A nanobody against a Pseudomonas antibiotic biosynthesis monooxygenase

The surface this nanobody covers on its target, an antibiotic biosynthesis monooxygenase from Pseudomonas, spans helices, loops and strands, mixing hydrophobic side chains with charged ones. All structures and binding effects here are model predictions, and experiments might show otherwise.

Target sequence: MIIPSAYCSTDADQPETPTHFALLIDIEVAPAQQPDIAERLGRYLEQLRELFHQAPGYLGAELRASEDGRHLLGCVHWRSREDWETTWDCGATRSELFSDSLLRLGARSIHFDSFLVAERLA

Starting nanobody: QVQLVESGGGLVQPGGSLRLSCAASRSLPLYFLVGWYRQAPGKERESVASHDILGETDYADSVKGRFTISRDNAKNTVYLQMNSLKPEDTAVYYCTTFFLPFFRESWGQGTQVTVSS

The predicted pose of the binder on its target:
């Protein structure tokens, strides 16, 4: 395996910026339901993967299951807020339609949030 | 930005049928969740019909077998076919969409359905 060379910049005036923009969904579930809801949501995210492969600024998504069985954390990563907003010019981050779908599958609550990711730690 | 405009509401006798239309300002591929909600006077807004996160349809128990949600992607339109209408179906009906990677939902302004003798 060849380790890539570090890219060197001679421009000392480059400002520090957040690494990217991220959207978070925290889904509270009962431990007995976590595996089923994770599988169903995982299938949905996989169907979206090929469609987003070509979207400008889309960086990826992941779904994580908490060890206590009580949470599923979905995260969607974009190069910037502007790339995320290219298609939608809208207000609050939430969805009654998506939330109702998850509640029908047994989720207990859904929380949406957004972040500017300030640092990446290896 | 997705703008949604509902139409097809009106006054109808019990046992009658209506088809509601929801015109979208852009295409709604299958990975857009779509749904119909309704709100009767003095009640909370409730889900009527939707496509879930697996692309399967879901209906409120009160409308199963009578209502059908569908899409026509060539016309950027979502439909709600309502058959065997009852007075309790009287409400303002709203169309909505959601696209998970954008964490955004859009709502129409609603169309009135009144089922009365």
């Amino acid at each position: 395996m060849i380790i890539p060379s570090a890219y060197c910049s001679t421009d000392a005036d480059q400002p520090e910026t957040p690494t990217h923009f991220a959207l978070l969904i925290d889904i509270e579930v009962a431990p007995a339901q976590q595996p089923d809801i994770a599988e169903r949501l995982g299938r949905y995210l996989e169907q979206l993967r090929e469609l987003f492969h070509q979207a400008p600024g889309y960086l990826g998504a992941e779904l994580r299951a908490s060890e206590d069985g009580r949470h599923l954390l979905g995260c969607v990563h974009w190069r910037s807020r502007e790339d995320w907003e290219t298609t939608w010019d809208c207000g609050a981050t939430r969805s009654e339609l998506f939330s109702d779908s998850l509640l029908r599958l047994g989720a207990r609550s859904i929380h949406f949030d957004s972040f500017l990711v300030a640092e990446r730690l290896a | 930005q997705v703008q949604l405009v509902e139409s097809g509401g009106g006054l109808v006798q019990p046992g009658g049928s209506l088809r509601l239309s929801c015109a979208a300002s852009r295409s709604l591929p299958l990975y857009f969740l779509v749904g119909w909600y309704r709100q009767a006077p003095g009640k909370e807004r409730e889900s009527v019909a939707s496509h879930d996160i697996l692309g399967e349809t879901d209906y409120a128990d009160s409308v199963k077998g009578r209502f059908t949600i569908s899409r026509d992607n060539a016309k950027n339109t979502v439909y709600l076919q309502m058959n065997s209408l009852k007075p309790e179906d009287t409400a303002v009906y709203y169309c909505t969409t959601f696209f998970l990677p954008f964490f955004r939902e859009s709502w129409g302004q609603g169309t009135q359905v009144t089922v009365s003798s």

Residues are numbered sequentially along each chain, not by an antibody scheme. Mutations are always in the binder, and each step modifies the parent sequence, the best design so far.

Step 1. Leu54Phe and Glu56Pro change CDR2, where Leu54 rests on target Arg40 and Arg43 and Glu56 has no steady partner. Once they are adopted, the binder is predicted to bind more tightly, and both carry forward. Phe54 lies against target Arg43, Tyr44 and Gln47, while Pro56 grazes target Arg40. The broad ring may cover this helix better, or proline may stiffen the loop.

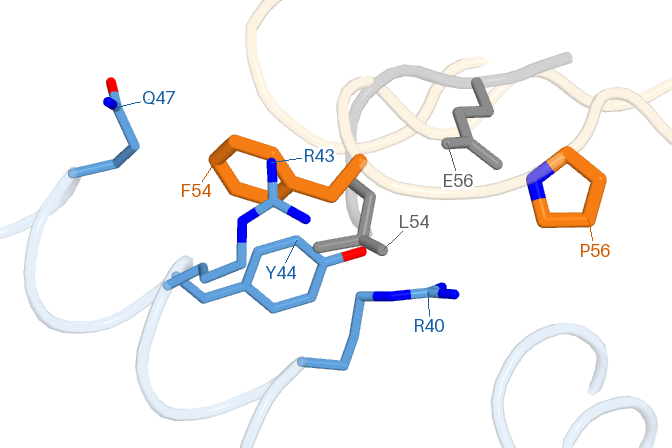
Leu54Phe and Glu56Pro beside target Arg40, Arg43, Tyr44 and Gln47, with old side chains gray, new ones orange and target residues blue. Each close-up shows one of several predicted models, with close polar atoms joined by dashes; only those that persist from model to model count as bonds in the text.

Step 2. Phe103Tyr and Arg104Val alter CDR3. Phe103 sits against target Leu23, Leu24, Ile25 and Phe112, and binder Arg104 against target Trp84 and Cys90. Per the model, the pair probably impairs recognition severely, so the parent stays. No reliable pose emerges. A hydroxyl may be costly in such hydrophobic surroundings, and valine lacks arginine's reach.

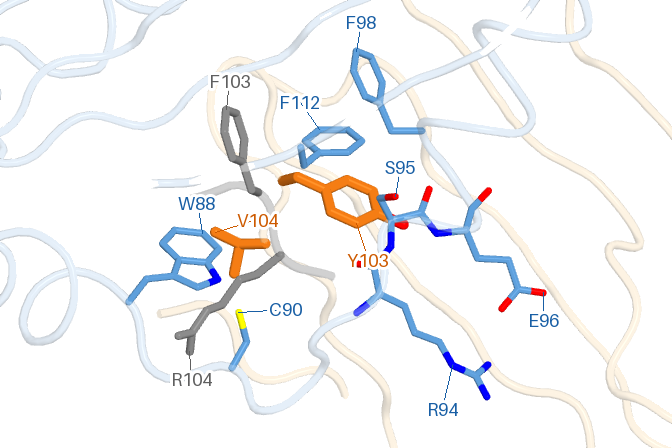
Phe103Tyr and Arg104Val laid onto the parent's pose, near target Trp88, Cys90 and Phe112.

Step 3. Phe32Leu changes a CDR1 residue touching target Tyr44, Gln47 and Leu48. With it come Glu105Gln and Ser106Leu in CDR3, where Glu105 runs along target Arg94 to Leu97 and Ser106 brushes target Cys90. The variant shows reduced predicted binding and is dropped. Leu32 keeps the same partners, and Leu106 only skims target Trp88. Gln105 retains hydrogen bonds to the target backbone and adds one to Ser95, but loses target Arg94. Removing the charge near target Glu96 may not repay that loss and the smaller side chain at 32.

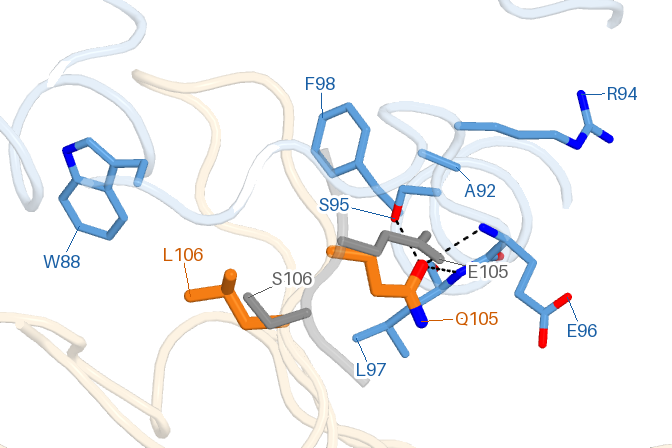
Glu105Gln and Ser106Leu with target Trp88 and Arg94 through Phe98.

Step 4. Tyr31Phe changes a CDR1 residue now without steady contact, and Phe103Met replaces the ring against target Leu23, Leu24, Ile25 and Phe112. Carrying both, the binder is probably stronger than the parent in the model, and it becomes the new parent sequence. Met103 keeps all those neighbors and adds target Val76, while Phe31 just reaches target Tyr44. Flexible methionine plausibly fits these strands better than a rigid ring, though either mutation could contribute.

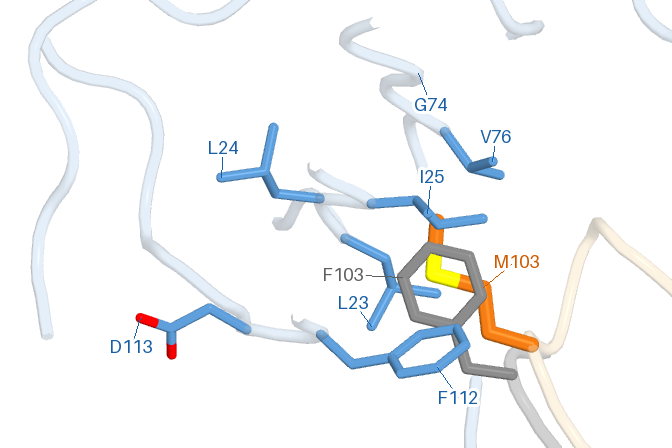
Phe103Met among target Leu23, Leu24, Ile25, Val76 and Phe112.

Step 5. Leu33Ile and Ile53Leu swap isomers. In CDR1, Leu33 meets target Leu97, Phe98 and Ser101; in CDR2, Ile53 meets target Tyr44. With these swaps, the binder is expected to bind more loosely, and neither is kept. Both residues retain their partners, so the contacts do not explain the decline.

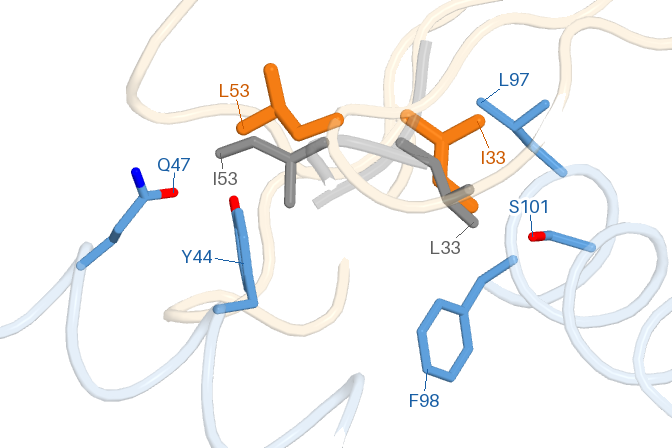
Leu33Ile and Ile53Leu near target Tyr44, Leu97, Phe98 and Ser101.

Step 6. Asp58Gly in CDR2 joins Phe99Ser and Arg104Lys in CDR3. Asp58 touches target Arg104, Phe99 touches target Phe52 and Trp88, and the binder's own Arg104 touches target Trp84 and Cys90. Per the model, the trio probably enhances recognition, and all three enter the parent sequence. Lys104 hydrogen-bonds to the backbone of target Glu85 and Trp88 and rests on target Ala92. Gly58 and Ser99 make only glancing contact, while framework Ser47 picks up target Asp100 and Arg104. The new bonds may help, as may the room freed by smaller side chains.

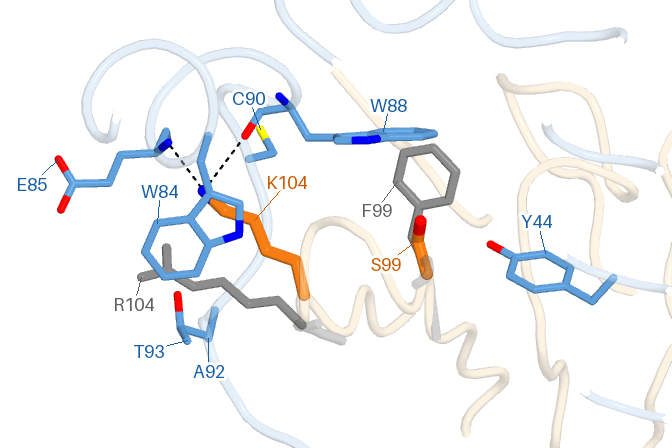
Arg104Lys and Phe99Ser near target Tyr44, Glu85, Trp88 and Ala92.

Step 7. Phe31Tyr, Phe32Arg and Thr97Asn come together. Phe31 now leans on target Trp88, Phe32 on target Leu41, Tyr44 and Phe98, and CDR3's Thr97 lightly on target Leu97. The variant shows sharply reduced predicted binding and is discarded. Tyr31 has no steady partner, Arg32 keeps only target Tyr44, and Asn97 brushes target Trp88 and Leu97. Putting a charge into the hydrophobic patch at position 32 is a likely cost.

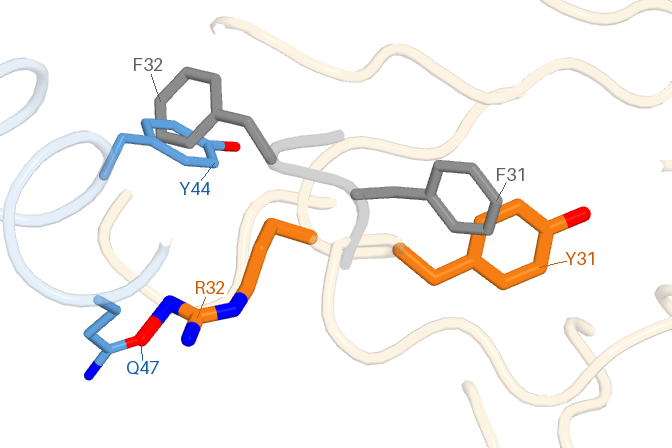
Phe32Arg and Phe31Tyr near target Tyr44 and Gln47, with the parent laid onto the new pose.

Step 8. Phe31Met replaces the ring on target Trp88, and Asp52Glu lengthens a CDR2 residue salt-bridged to target Arg40. Carrying them, the binder is predicted to be weaker than the parent, which stands. Glu52 preserves the bridge, but Met31 only grazes target Tyr44. Binder Arg26 and Leu30 also leave target Trp88 as Leu28 moves onto it, suggesting a less favorable CDR1 arrangement.

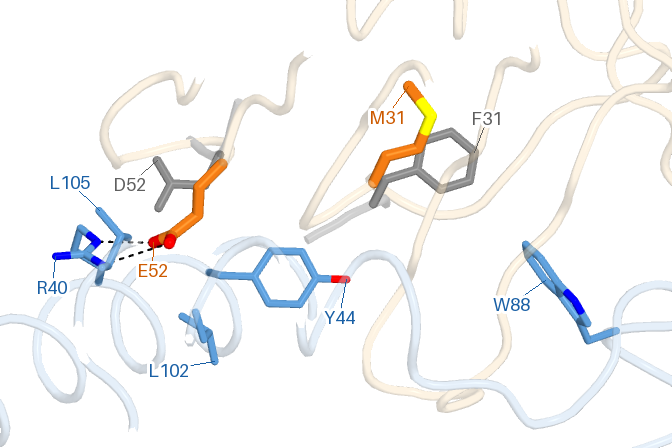
Asp52Glu and Phe31Met with target Arg40, Tyr44 and Trp88.

Step 9. Leu30Trp enlarges a CDR1 residue that contacts target Leu51 and Trp88 and hydrogen-bonds through its backbone to target Tyr44. Phe98Asp replaces a CDR3 ring lying on target Ser95, Leu97 and Phe98. Once both are in place, the binder is predicted to bind far more loosely, so neither carries forward. The pose shifts, Trp30 meets only target Gln47, and binder Phe32 loses its hydrophobic partners. Asp98 hydrogen-bonds to target Ser95 but leaves target Phe98, probably a poor exchange for aromatic packing.

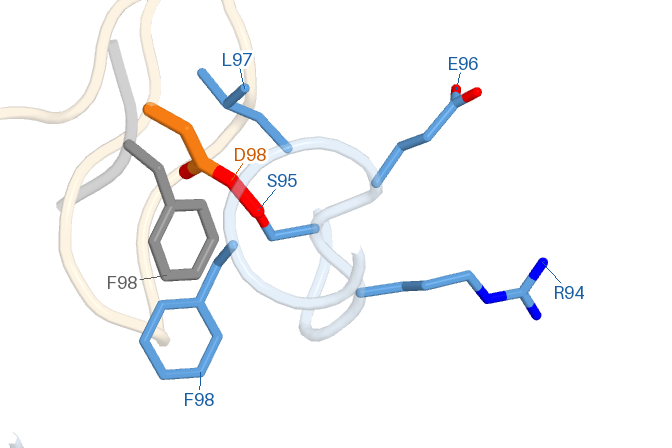
Phe98Asp beside target Ser95, Leu97 and Phe98.

Step 10. Leu30Met changes the leucine on target Leu51 and Trp88, and Phe54Glu the ring now against target Glu39, Arg40 and Arg43. Per the model, they probably impair recognition, and the parent remains. Met30 keeps the backbone bond but trades its packing partners for target Phe52. Glu54 forms a salt bridge with target Arg43 and loses the other two neighbors. Exposed salt bridges often yield little, so this one may not offset the lost packing.

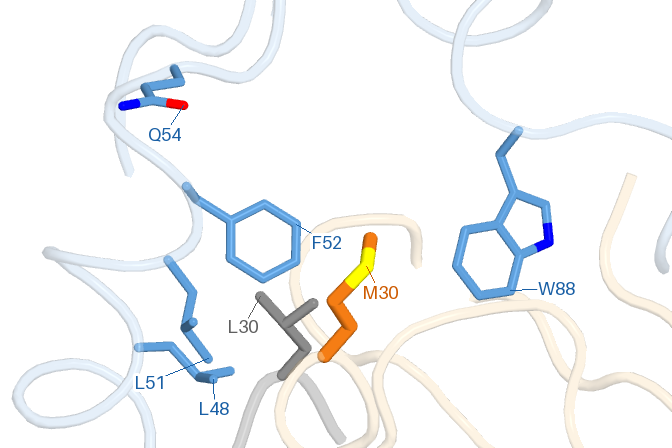
Leu30Met near target Leu51, Phe52 and Trp88.

Step 11. Leu30Asn, Thr97Trp and Lys104Pro alter, respectively, the contact with target Leu51 and Trp88, a light touch on target Leu97, and the hydrogen bonds to target Glu85 and Trp88. The variant shows greatly reduced predicted binding and is set aside. With no trustworthy pose, explanations are tentative: proline cannot donate lysine's hydrogen bonds, asparagine is polar, and tryptophan may crowd CDR3.

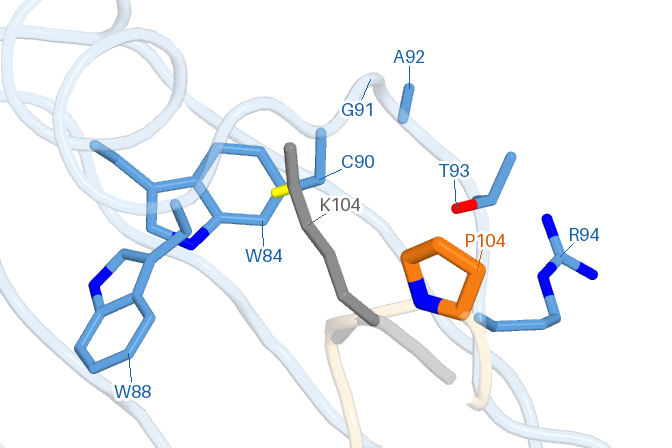
Lys104Pro by target Trp84, Trp88 and Ala92.

Step 12. Phe31Ser removes a ring from target Trp88. Phe102Ile changes a CDR3 residue nestled against target Trp78, Thr87 and Trp88, its backbone bonded to target Trp84. Carrying both, the binder is computed to be much weaker than the parent, which is retained. Ser31 has no steady contact. Ile102 keeps the bond and target Trp88 and gains target Phe52, but misses target Trp78 and Thr87. Losing two rings around these tryptophans probably matters.

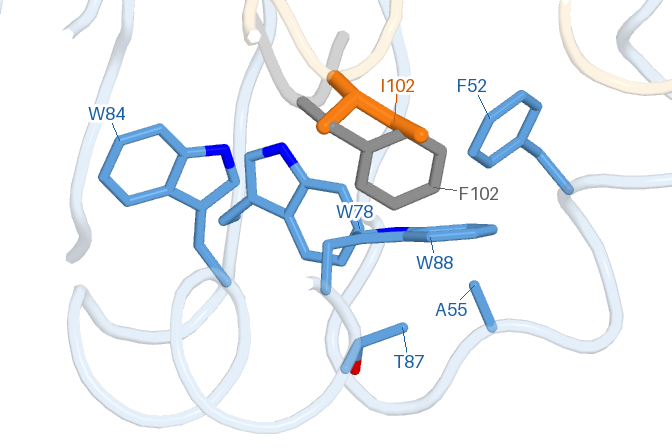
Phe102Ile among target Phe52, Trp78, Trp84, Thr87 and Trp88.

Step 13. Leu30Phe, Thr57Tyr and Phe102Gly span all three CDRs. Leu30 touches target Leu51 and Trp88, Thr57 target Leu105, and Phe102 target Trp78, Thr87 and Trp88. With this set, the binder is expected to bind far more loosely, and the parent holds. In a different pose, Phe30 meets target Leu51 and Phe52, Tyr57 meets target Arg104, and Gly102 has no steady partner. Emptying the space beside the tryptophans plausibly unseats CDR3.

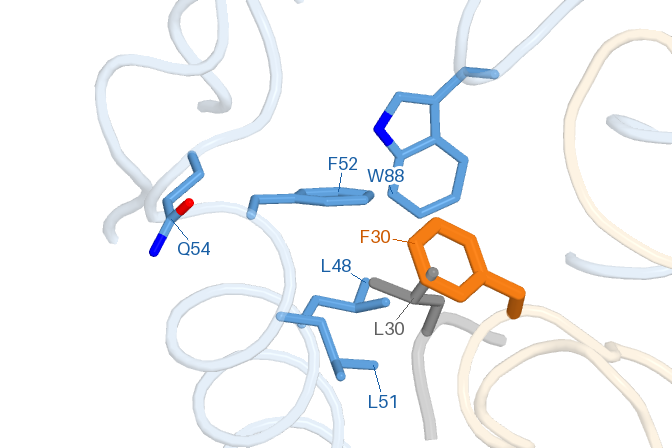
Leu30Phe near target Leu48, Leu51, Phe52 and Trp88.

Step 14. Leu100Ile changes a CDR3 residue touching target Ile25, Tyr44 and Phe98, while Lys104Arg replaces the lysine bonded to target Glu85 and Trp88. Per the model, recognition is probably left about as it was, and the parent stays. Ile100 keeps only target Tyr44. Arg104 packs against target Trp84 and hydrogen-bonds to the backbone of target Cys90 and Gly91. Either long, basic side chain seems to suit this loop, although a gain at one position could mask a loss at the other.

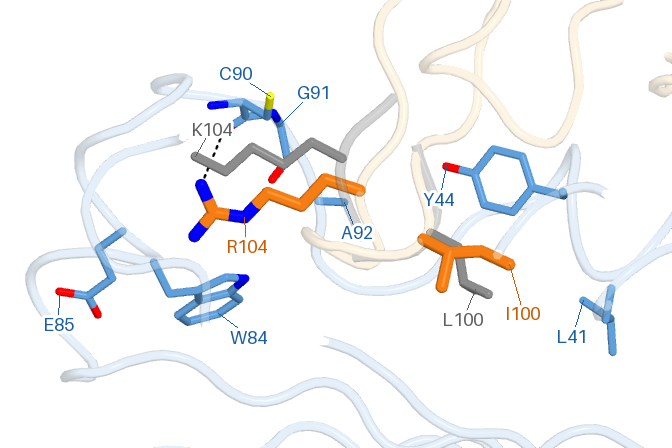
Lys104Arg and Leu100Ile with target Tyr44, Trp84, Glu85, Cys90 and Gly91.

Step 15. Ile53Ser, Pro101Ala and Phe102Arg are combined. Ile53 now touches target Arg43, CDR3's Pro101 touches target Tyr44, Leu48 and Tyr58, and Phe102 lies by target Trp78, Thr87 and Trp88. The variant shows reduced predicted binding and is not kept. Ser53 hydrogen-bonds to target Gln47, while Ala101 loses target Tyr44 and Leu48 and a backbone bond to target Trp84. Arg102 still reaches target Trp78 and Trp88 and forms a salt bridge with target Asp89. Its long, flat-ended side chain may partly substitute for the ring, perhaps explaining a milder decline than in steps 12 and 13.

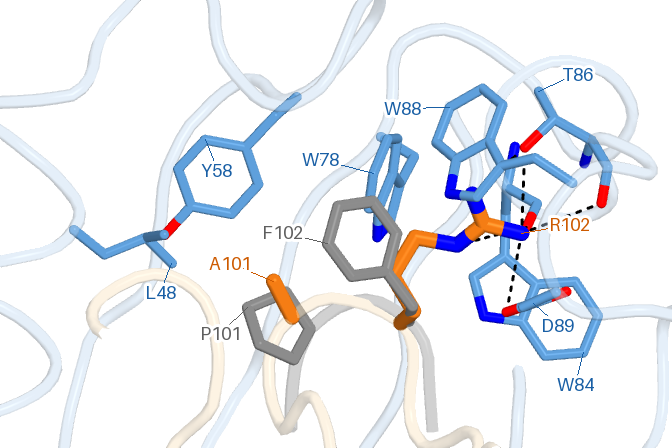
Phe102Arg and Pro101Ala near target Leu48, Tyr58, Trp78, Trp88 and Asp89.

Step 16. Arg26Leu changes a CDR1 residue on target Trp88, Gly58Met one barely reaching target Arg104, and Phe102Leu the ring by target Trp78, Thr87 and Trp88. Carrying these, the binder is predicted to be far weaker than the parent, so none is adopted. Met58 packs against target Arg104, but Leu26 only skims target Trp88, and Leu102 retains that tryptophan alone. Like isoleucine and glycine, leucine misses target Trp78, suggesting that hydrophobicity without reach is insufficient here.

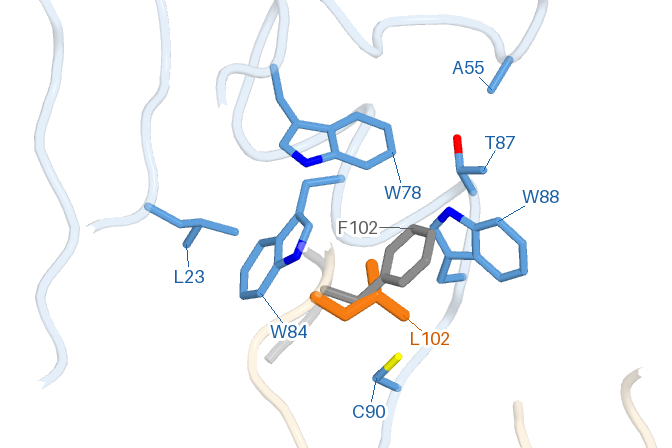
Phe102Leu near target Trp78, Trp84, Thr87 and Trp88.

The best design overall comes from step 6 and is predicted to bind far better than the starting nanobody, with a confidently modelled interface. It carries Tyr31Phe, Leu54Phe, Glu56Pro, Asp58Gly, Phe99Ser, Phe103Met and Arg104Lys.

Final nanobody: QVQLVESGGGLVQPGGSLRLSCAASRSLPLFFLVGWYRQAPGKERESVASHDIFGPTGYADSVKGRFTISRDNAKNTVYLQMNSLKPEDTAVYYCTTFSLPFMKESWGQGTQVTVSS

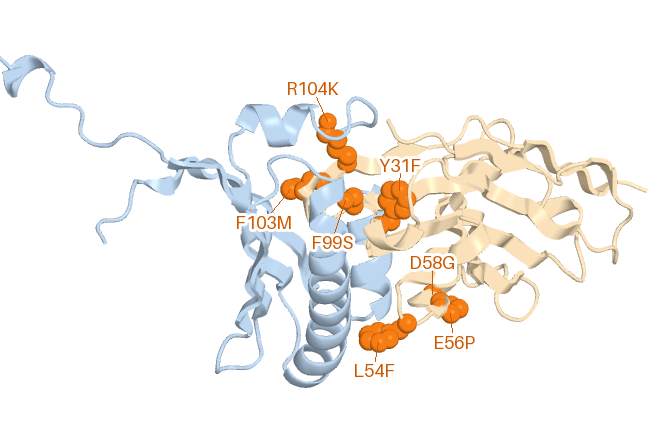
The final complex, with the target pale blue, the binder pale orange and side chains that differ from the start as orange spheres.

Because the mutations come in groups, preferences at single positions are inferences. The predictions favor a CDR3 with phenylalanine at 102 against target Trp78 and Trp88, proline at 101 beside it, and flexible, hydrophobic methionine at 103 against target Leu23 and Phe112. Position 104 suits lysine or arginine, which can hydrogen-bond to the target backbone between Glu85 and Gly91. Binder Phe32, Leu33 and Phe98 cover the hydrophobic patch around target Phe98, binder Leu30 and Phe31 flank target Trp88, and binder Phe54 lies on target Arg40 and Arg43. Around these, binder Asp52, Arg45 and Glu105 form salt bridges with target Arg40, Glu96 and Arg94, respectively.

The predictions argue against short or branched side chains at 102, valine or proline at 104, charges at 32 or 98, and replacing Leu30. A new salt bridge or hydrogen bond generally does not appear to compensate for lost hydrophobic packing at these positions.